The target is adenylate kinase from Leptolyngbya.

Target sequence: MTVQLIFLGLETASVNTQAAILSKQLGIPHISMIHLFSQFMRDRLCSDLQAILPSDTISPDTEKLAMLEVRLRQSDTRQGWILTDFPQCFTQAQSLHLLLEYMGYSQPQALYLSLTKHDLLERLSADQLAWNQRLLSPVIEYYQELDCLMMVDANTTPSIINEKILDRLQITILA

Starting minibinder sequence: SRLERAKKLLERVKEVYEYFKKIYENYKHYPESELAIEIKDFLELLKKWEKIAEKLIKEEEKK

Predicted structure:
Amino acid sequence: MTVQLIFLGLETASVNTQAAILSKQLGIPHISMIHLFSQFMRDRLCSDLQAILPSDTISPDTEKLAMLEVRLRQSDTRQGWILTDFPQCFTQAQSLHLLLEYMGYSQPQALYLSLTKHDLLERLSADQLAWNQRLLSPVIEYYQELDCLMMVDANTTPSIINEKILDRLQITILA
Amino acid sequence: SRLERAKKLLERVKEVYEYFKKIYENYKHYPESELAIEIKDFLELLKKWEKIAEKLIKEEEKK
Repeated sequence: MTVQLIFLGLETASVNTQAAILSKQLGIPHISMIHLFSQFMRDRLCSDLQAILPSDTISPDTEKLAMLEVRLRQSDTRQGWILTDFPQCFTQAQSLHLLLEYMGYSQPQALYLSLTKHDLLERLSADQLAWNQRLLSPVIEYYQELDCLMMVDANTTPSIINEKILDRLQITILA
Repeated sequence: SRLERAKKLLERVKEVYEYFKKIYENYKHYPESELAIEIKDFLELLKKWEKIAEKLIKEEEKK
């Protein structure tokens, strides 16, 4: 049996509060037009602002930034997030900074996992490694200048690397 | 022009701010509801965007 309800009332806040309670009890979504419209206007105004900023200071990675913006707007990111595979170059790091500023996030911490050249060359050709270093070095310098960079030695087992990361973040996991 | 688009954006940001500010006032007794928090966060973001648009307008008018 499908439950489909329209809640009505003269005092909007109490109606939405009761709908949220019932939503959790029944395991069905609370759909608020106030929420839908705020998300729609947030998307439209963010897009409009991005379109008028000087293009010579922003990478043409608009599709990647749009996908990231959609992901970061989801409610499960409110208590934190971990981003990988972006940025991969300086212009992307600048674009990420602008996106996070538009979305109202503060500057995140960058965590750099360092490996020896030996371990890297087991996975990458020398040419590929040199290319990756050329693109990433300015990103590392960017976050270092912002005092937002943590470097973690990753020349050990995954469990020890995880312990080092948790120690640097001062997070305790209860097992 | 970029200047004209920035002026239109600023005007629209201010209009959307007033719209959601009015809605937020209905939640003064429910500040911890998820919707109230969402609206408050959006209002703060709109103020940041207002400042960015104003700065851009000043820079474009100097050209």

All structures and binding outcomes described here are computed predictions, not measurements.

Q: What happens when the starting binder receives R12N and E38D?

A: The pair is predicted to be tolerated, with binding about the same. Binder Arg12, in the first helix, lies against target Leu45, which the shorter Asn only grazes. In the second helix, Glu38 hydrogen-bonds to target His35, Ser38 and Gln39, while Asp keeps only the bond to His35. The lost contacts appear dispensable here. The starting design remains the current lead.

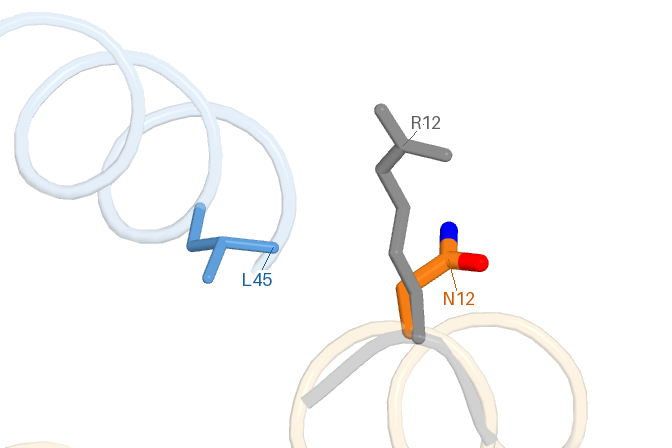
R12N beside target Leu45, with the old binder side chain in gray, the new one in orange and target residues in blue. Here and below, any dashes link polar atoms that lie close in one sampled model; the text follows the consensus of the predictions, so the two can differ.

Q: How does the current lead respond to L35I with I37K?

A: Computed binding hardly moves, and the lead stays. Binder Leu35 nestles among target Asn16, Ile34 and His35, whereas Ile, which branches closer to the backbone, retains only Asn16. Position 37 has no lasting target contact as Ile or Lys. Elsewhere, binder Tyr30 gains a hydrogen bond to target Glu11 and binder Leu56 leaves target Ile52, so gains and losses may balance.

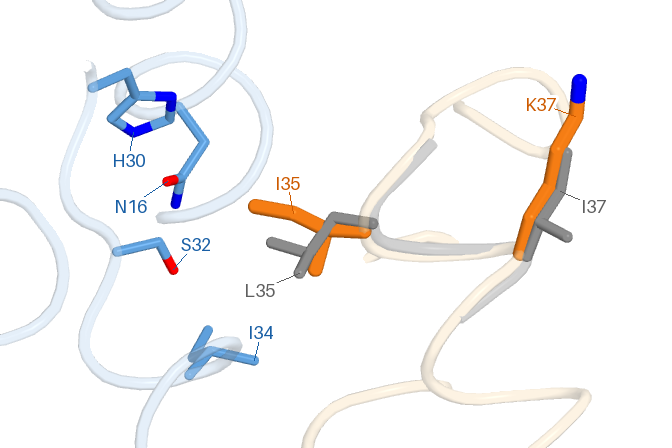
L35I and I37K, with target Asn16, His30, Ser32 and Ile34.

Q: What do R5Q and K48R do?

A: They are predicted to be tolerated, and neither is carried forward. Gln at binder position 5 rests on target Ile52, as Arg does. Binder Lys48 just brushes target Gly104, while Arg forms a salt bridge with target Glu69. That bridge brings no net gain in this mutant, perhaps because exposed charges are already well satisfied by water.

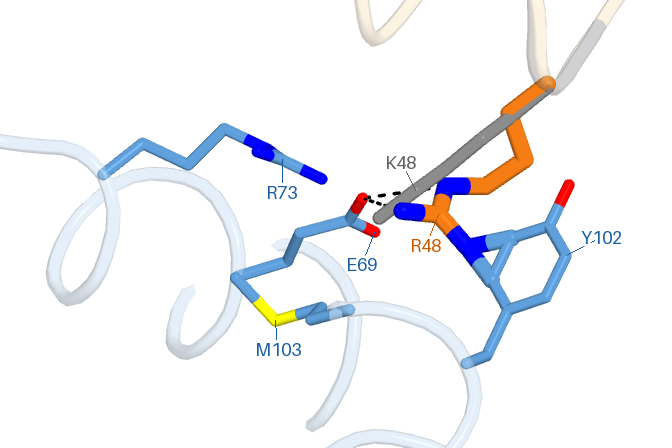
K48R with target Glu69, Arg73, Tyr102 and Met103.

Q: What about L35Y together with L45E?

A: This mutant is predicted to weaken binding and is dropped. It cannot be placed reliably on the target, so its contacts are unknown. In the lead, binder Leu35 sits by target Asn16, Ile34 and His35, where a Tyr ring may be too bulky. Binder Leu45 leans on target Arg42, and Glu offers a complementary charge but less nonpolar surface. Either mutation could be responsible.

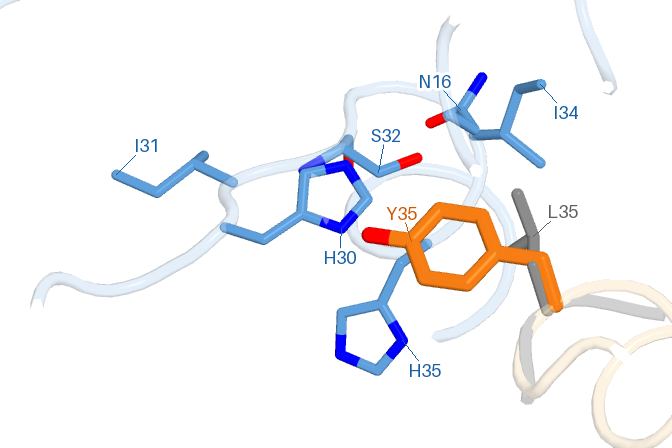
L35Y overlaid on the lead's pose, near target Asn16, Ser32, Ile34 and His35.

Q: How does a mutant with L9F and Y27H fare?

A: Computed binding goes up, and this becomes the current lead. Binder Leu9 touches target Asp48, Leu49 and Ile52; Phe keeps these and also reaches target Leu45. Binder Tyr27 contacts target Ala13 and hydrogen-bonds to Asn16, whereas the smaller His gives up that bond and lies against Thr12 and Ala13. Fuller coverage of a hydrophobic patch by Phe is a plausible cause, though His may contribute too.

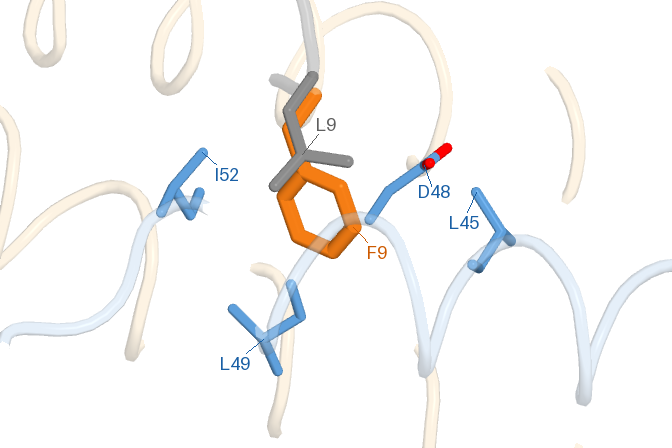
L9F among target Leu45, Asp48, Leu49 and Ile52.

Q: What follows from adding A6M, V16Y and H27M?

A: The combination is predicted to be damaging, yields no trustworthy binding geometry, and is set aside. In the lead, binder Ala6 skims target Ile52, Val16 fits against target Met41 and Leu45, and His27 meets target Thr12 and Ala13. Tyr could crowd the space that Val occupies, and Met lacks the flat polar ring of His, but their effects cannot be separated.

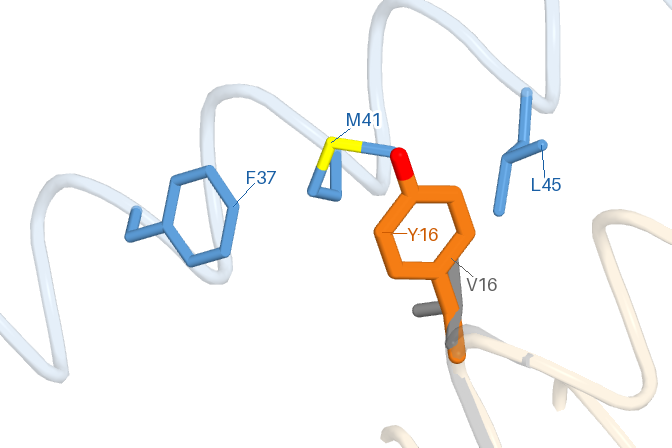
V16Y overlaid on the lead's pose, with target Phe37, Met41 and Leu45.

Q: And if L35I is paired with I52V?

A: Computed binding is essentially level, so the lead is unchanged. Ile at binder position 35 again keeps target Asn16 while losing Ile34 and His35. Binder Ile52 has only glancing contact with target Leu49 and Leu53, and the smaller Val has none that persists. Both sites seem to allow modest changes among aliphatic side chains.

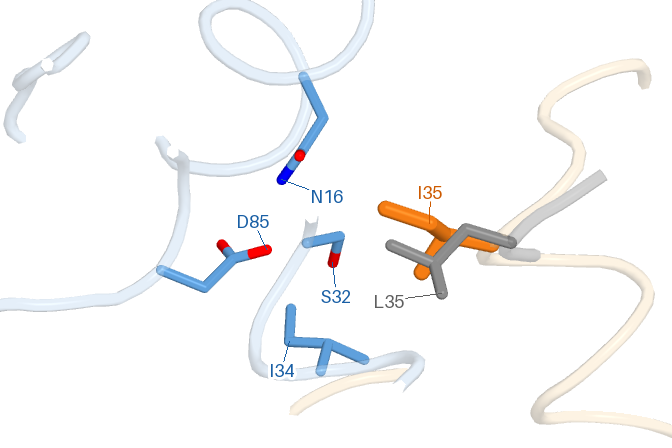
L35I with target Asn16, Ser32, Ile34 and Asp85.

Q: What is the effect of A6I, F20Y and L56W?

A: Together they are predicted to weaken binding, and the lead stays. Binder Ile6 makes fuller contact with target Ile52 than Ala does. Tyr20 keeps Phe's contacts with target Phe37 and Ser38 and adds hydrogen bonding to the target backbone at Ile34 and Ser38. Trp56 keeps target Ile52 but trades Pro54 for Leu49.

Meanwhile, binder Phe9 loses target Asp48, and binder Glu38 loses its bond to target Ser38. The larger side chains may disturb the existing fit more than their new contacts repay.

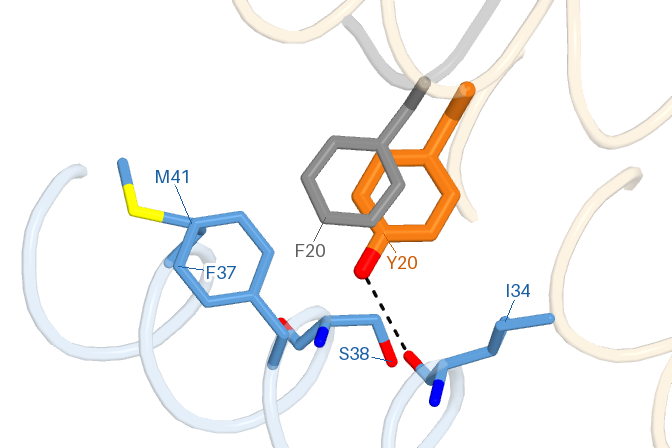
F20Y with target Ile34, Phe37, Ser38 and Met41.

Q: Where do H27V, E38Y and L56M take the design?

A: Computed binding goes down, and none is kept. Binder Val27 holds target Thr12 but loses Ala13, and Met56 holds target Ile52 but loses Pro54. Tyr38 lies across target His35, Ser38 and Gln39, replacing Glu's hydrogen bonds to them with a bond to the Gln39 backbone. Binder Arg5 newly touches target Pro54, and binder Tyr19 bonds to target Lys64. This polar patch may prefer a carboxylate to a ring, though the other losses could matter as much.

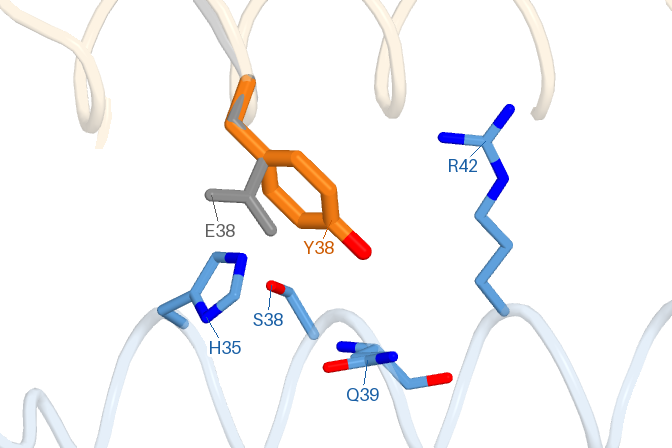
E38Y beside target His35, Ser38, Gln39 and Arg42.

Q: What comes of R12H, E38D and W49N?

A: The trio is predicted to be damaging and is discarded, with no dependable model of the complex. In the lead, binder Arg12 touches target Leu45, Glu38 bonds to target His35, Ser38 and Gln39, and Trp49 covers target Leu45, Cys46 and Leu49. Since E38D and another replacement of Arg12 were tolerated earlier, suspicion falls on W49N, which puts a small polar group over a hydrophobic patch. That mutation is not tested alone.

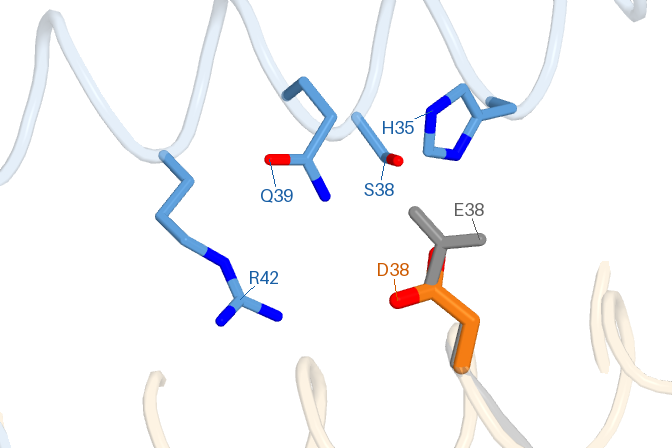
E38D overlaid on the lead's pose, with target His35, Ser38, Gln39 and Arg42.

Q: How do R12N, K22P and F42L work out?

A: They are predicted to strengthen binding, and all pass into the new current lead. Binder Asn12 retains just a trace of Arg's contact with target Leu45. Position 22 has no stable target contact as Lys or Pro. Leu42 keeps Phe's contacts with target Ser38 and Arg42 but lets go of Met41, while binder Leu35 gains target Ser32. These contacts do not readily explain the improvement, and Pro, which usually disrupts helices, is an unusual residue to find within one.

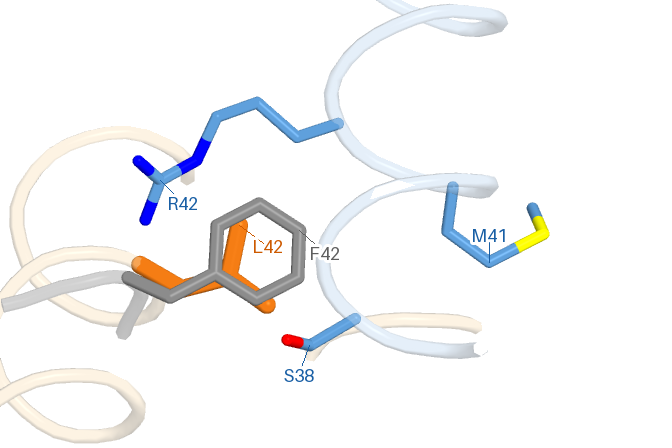
F42L with target Ser38, Met41 and Arg42.

Q: What happens with L42I and K48E?

A: Computed binding goes down, so the lead is retained. Binder Ile42 touches target Ser38 and Arg42 just as Leu does, and neither Lys nor Glu at binder position 48 engages the target consistently. The contacts leave the decline unexplained. Ile's lower helix propensity and the charge reversal are both possible causes.

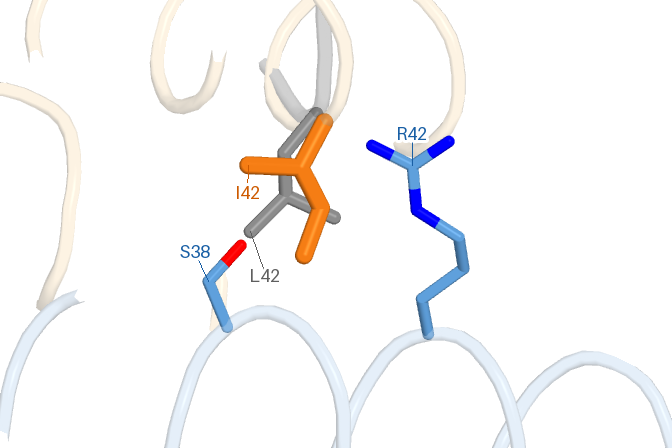
L42I against target Ser38 and Arg42.

Q: How does the lead take L35M with I39R?

A: This pair is predicted to be severely damaging and is not kept. No credible bound arrangement emerges. In the lead, binder Leu35 and Ile39 both contact target Ile34, with Leu35 also meeting Asn16, Ser32 and His35. Arg would bring a long, charged side chain to a nonpolar contact, a likely cost, although the more flexible Met may share the blame.

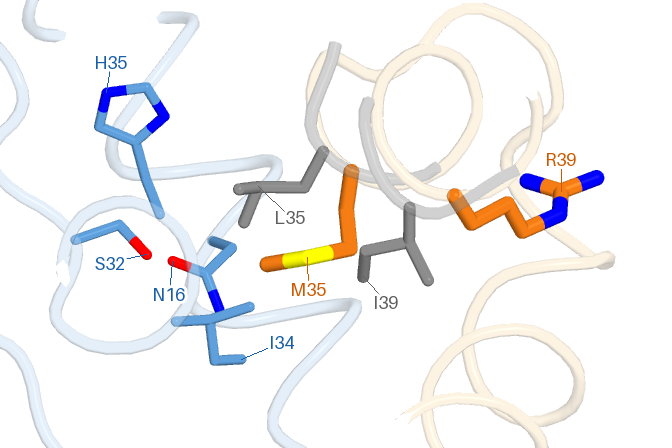
L35M and I39R overlaid on the lead's pose, with target Asn16, Ser32, Ile34 and His35.

Q: What do Y19R and E38L bring?

A: Computed binding goes down sharply, the mutant's placement is uncertain, and the lead stands. Binder Tyr19 normally rests on target Phe37, an aromatic pairing that Arg would remove. Leu at binder position 38 cannot make Glu's hydrogen bonds to target His35, Ser38 and Gln39. Each mutation plausibly mismatches its site, one adding charge by a nonpolar ring and the other removing it from a polar patch.

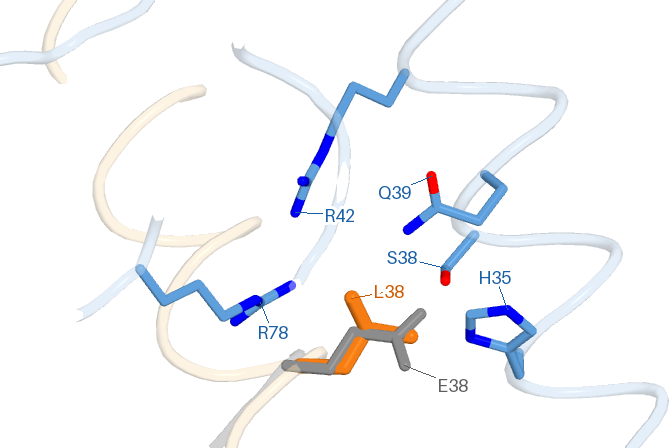
E38L overlaid on the lead's pose, with target His35, Ser38, Gln39, Arg42 and Arg78.

Q: What is the result of W49Y plus A53R?

A: The mutant is predicted to be highly advantageous and becomes the current lead. Binder Trp49 covers target Leu45, Cys46 and Leu49. Tyr keeps both leucines, gives up Cys46, and touches and hydrogen-bonds to target Asp48. Binder Ala53 has no regular partner, whereas Arg forms a salt bridge with target Asp48 and bonds to its backbone.

The binder also shifts. Its Arg5 gains a salt bridge to target Asp56, its Lys8 meets target Thr57, and its Phe9 leaves target Asp48 and Leu49 while gaining Arg44. Binder Val16 loses target Leu45. The gain may come from engaging Asp48 through both mutations, from the new pose, or from both.

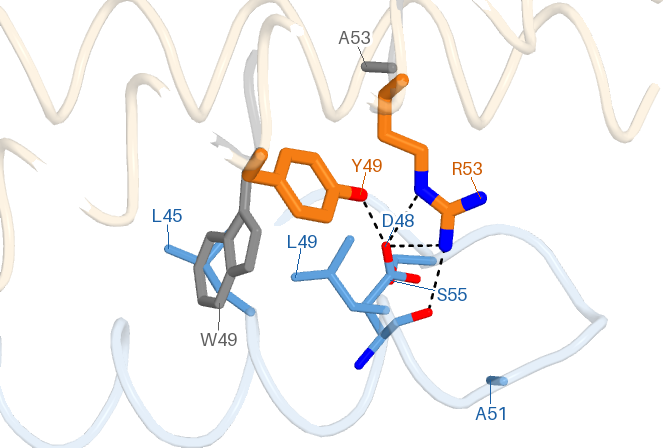
W49Y and A53R with target Leu45, Asp48, Leu49, Ala51 and Ser55.

Q: What changes with R2Y and N26E?

A: They are predicted to weaken binding greatly and are dropped. Binder Arg2 lies on target Pro54, a contact Tyr does not sustain. Binder Asn26 hydrogen-bonds to target Glu11, Thr12 and the Ala13 backbone. Glu keeps bonding to Thr12 but puts a negative charge beside Glu11, suggesting repulsion. The pose moves, and new contacts with target Leu53 and Ile58 come with the loss of the lead's links to target Asp56, Thr57 and Arg44.

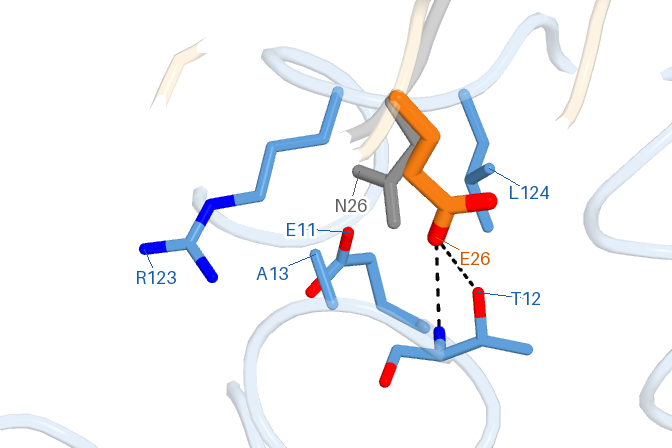
N26E with target Glu11, Thr12, Ala13, Arg123 and Leu124.

Q: What about R5K with K55E?

A: Computed binding falls steeply, leaving the lead in place. Binder Arg5 forms a salt bridge with target Asp56, whereas Lys merely grazes target Gln50. Binder position 55 stays clear of the target either way. The binder repositions, gaining contacts at target Thr12, Leu53 and Ile58, but its Lys8 loses Thr57 and its Phe9 loses Arg44 and Ser55. Gln was tolerated at position 5 before, so any need for Arg's reach is probably specific to the current pose, and K55E may also matter.

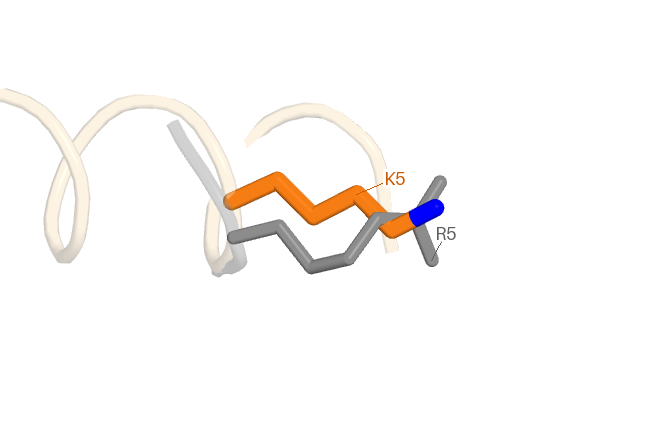
R5K, with no target residue near enough to be drawn.

Q: How do F9L and N26D affect the lead?

A: They are predicted to be very damaging, and neither is adopted. Binder Phe9 contacts target Arg44, Leu45, Ser55, Thr57 and Ile58, while the smaller Leu only skims target Leu49 through Ile52. Binder Asp26 keeps Asn's bonds to target Thr12 and the Ala13 backbone but, like Glu, sets a negative charge near target Glu11. The pose shifts, adding contacts for binder His27 and Glu38 but breaking the links to target Asp56, Thr57 and the Ile58 backbone. Lost packing and charge repulsion could both contribute.

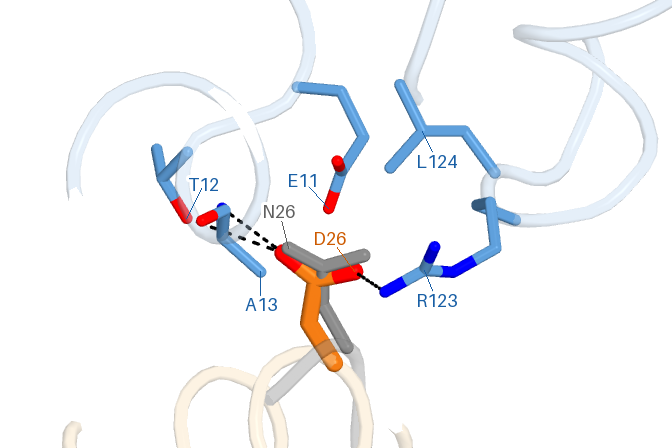
N26D with target Glu11, Thr12, Ala13, Arg123 and Leu124.

Q: Which design is best overall?

A: It is the current lead, carrying L9F, R12N, K22P, Y27H, F42L, W49Y and A53R. It is predicted to bind far more strongly than the starting design, and its interface is modelled with confidence.

Final binder sequence: SRLERAKKFLENVKEVYEYFKPIYENHKHYPESELAIEIKDLLELLKKYEKIREKLIKEEEKK

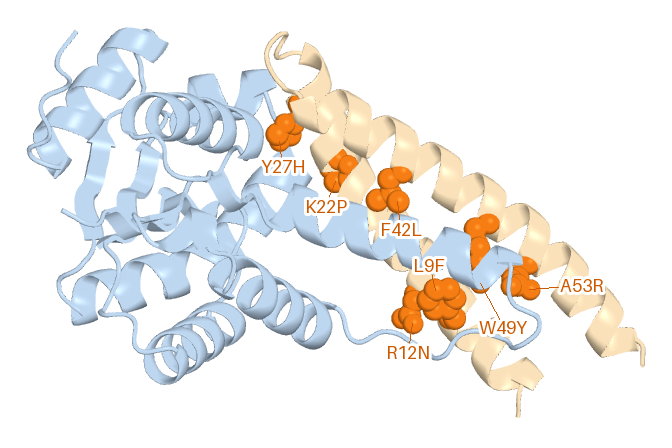
The whole final complex, with the target in pale blue, the binder in pale orange and side chains that differ from the start as orange spheres.

Q: What does this target want from a binder?

A: The predictions favor a nonpolar center flanked by well-matched polar groups, though mutations came in groups and individual preferences are inferred. On the binder's first helix, they favor Phe9 against target Arg44, Leu45 and the Ser55 to Ile58 loop, a compact Val16 against target Phe37 and Met41, and aromatic rings at 19 and 20 by target Phe37. On the second, they favor aliphatic side chains at 35 and 39 by target Ile34, and Leu42 by target Ser38, Met41 and Arg42.

Among polar contacts, they favor binder Arg5 opposite target Asp56, and binder Tyr49 and Arg53 at target Asp48, with the Tyr ring also covering target Leu45 and Leu49. An acid at binder position 38 suits target His35, while neutral Asn26 and His27 suit the target's Glu11 to Ala13 stretch.

The predictions disfavor mutants that put negative charge near target Glu11, place Arg at binder positions 19 or 39, remove the ring at 49 or the acid at 38, or force Tyr into 16 or 35. Added contacts alone do not ensure better computed binding.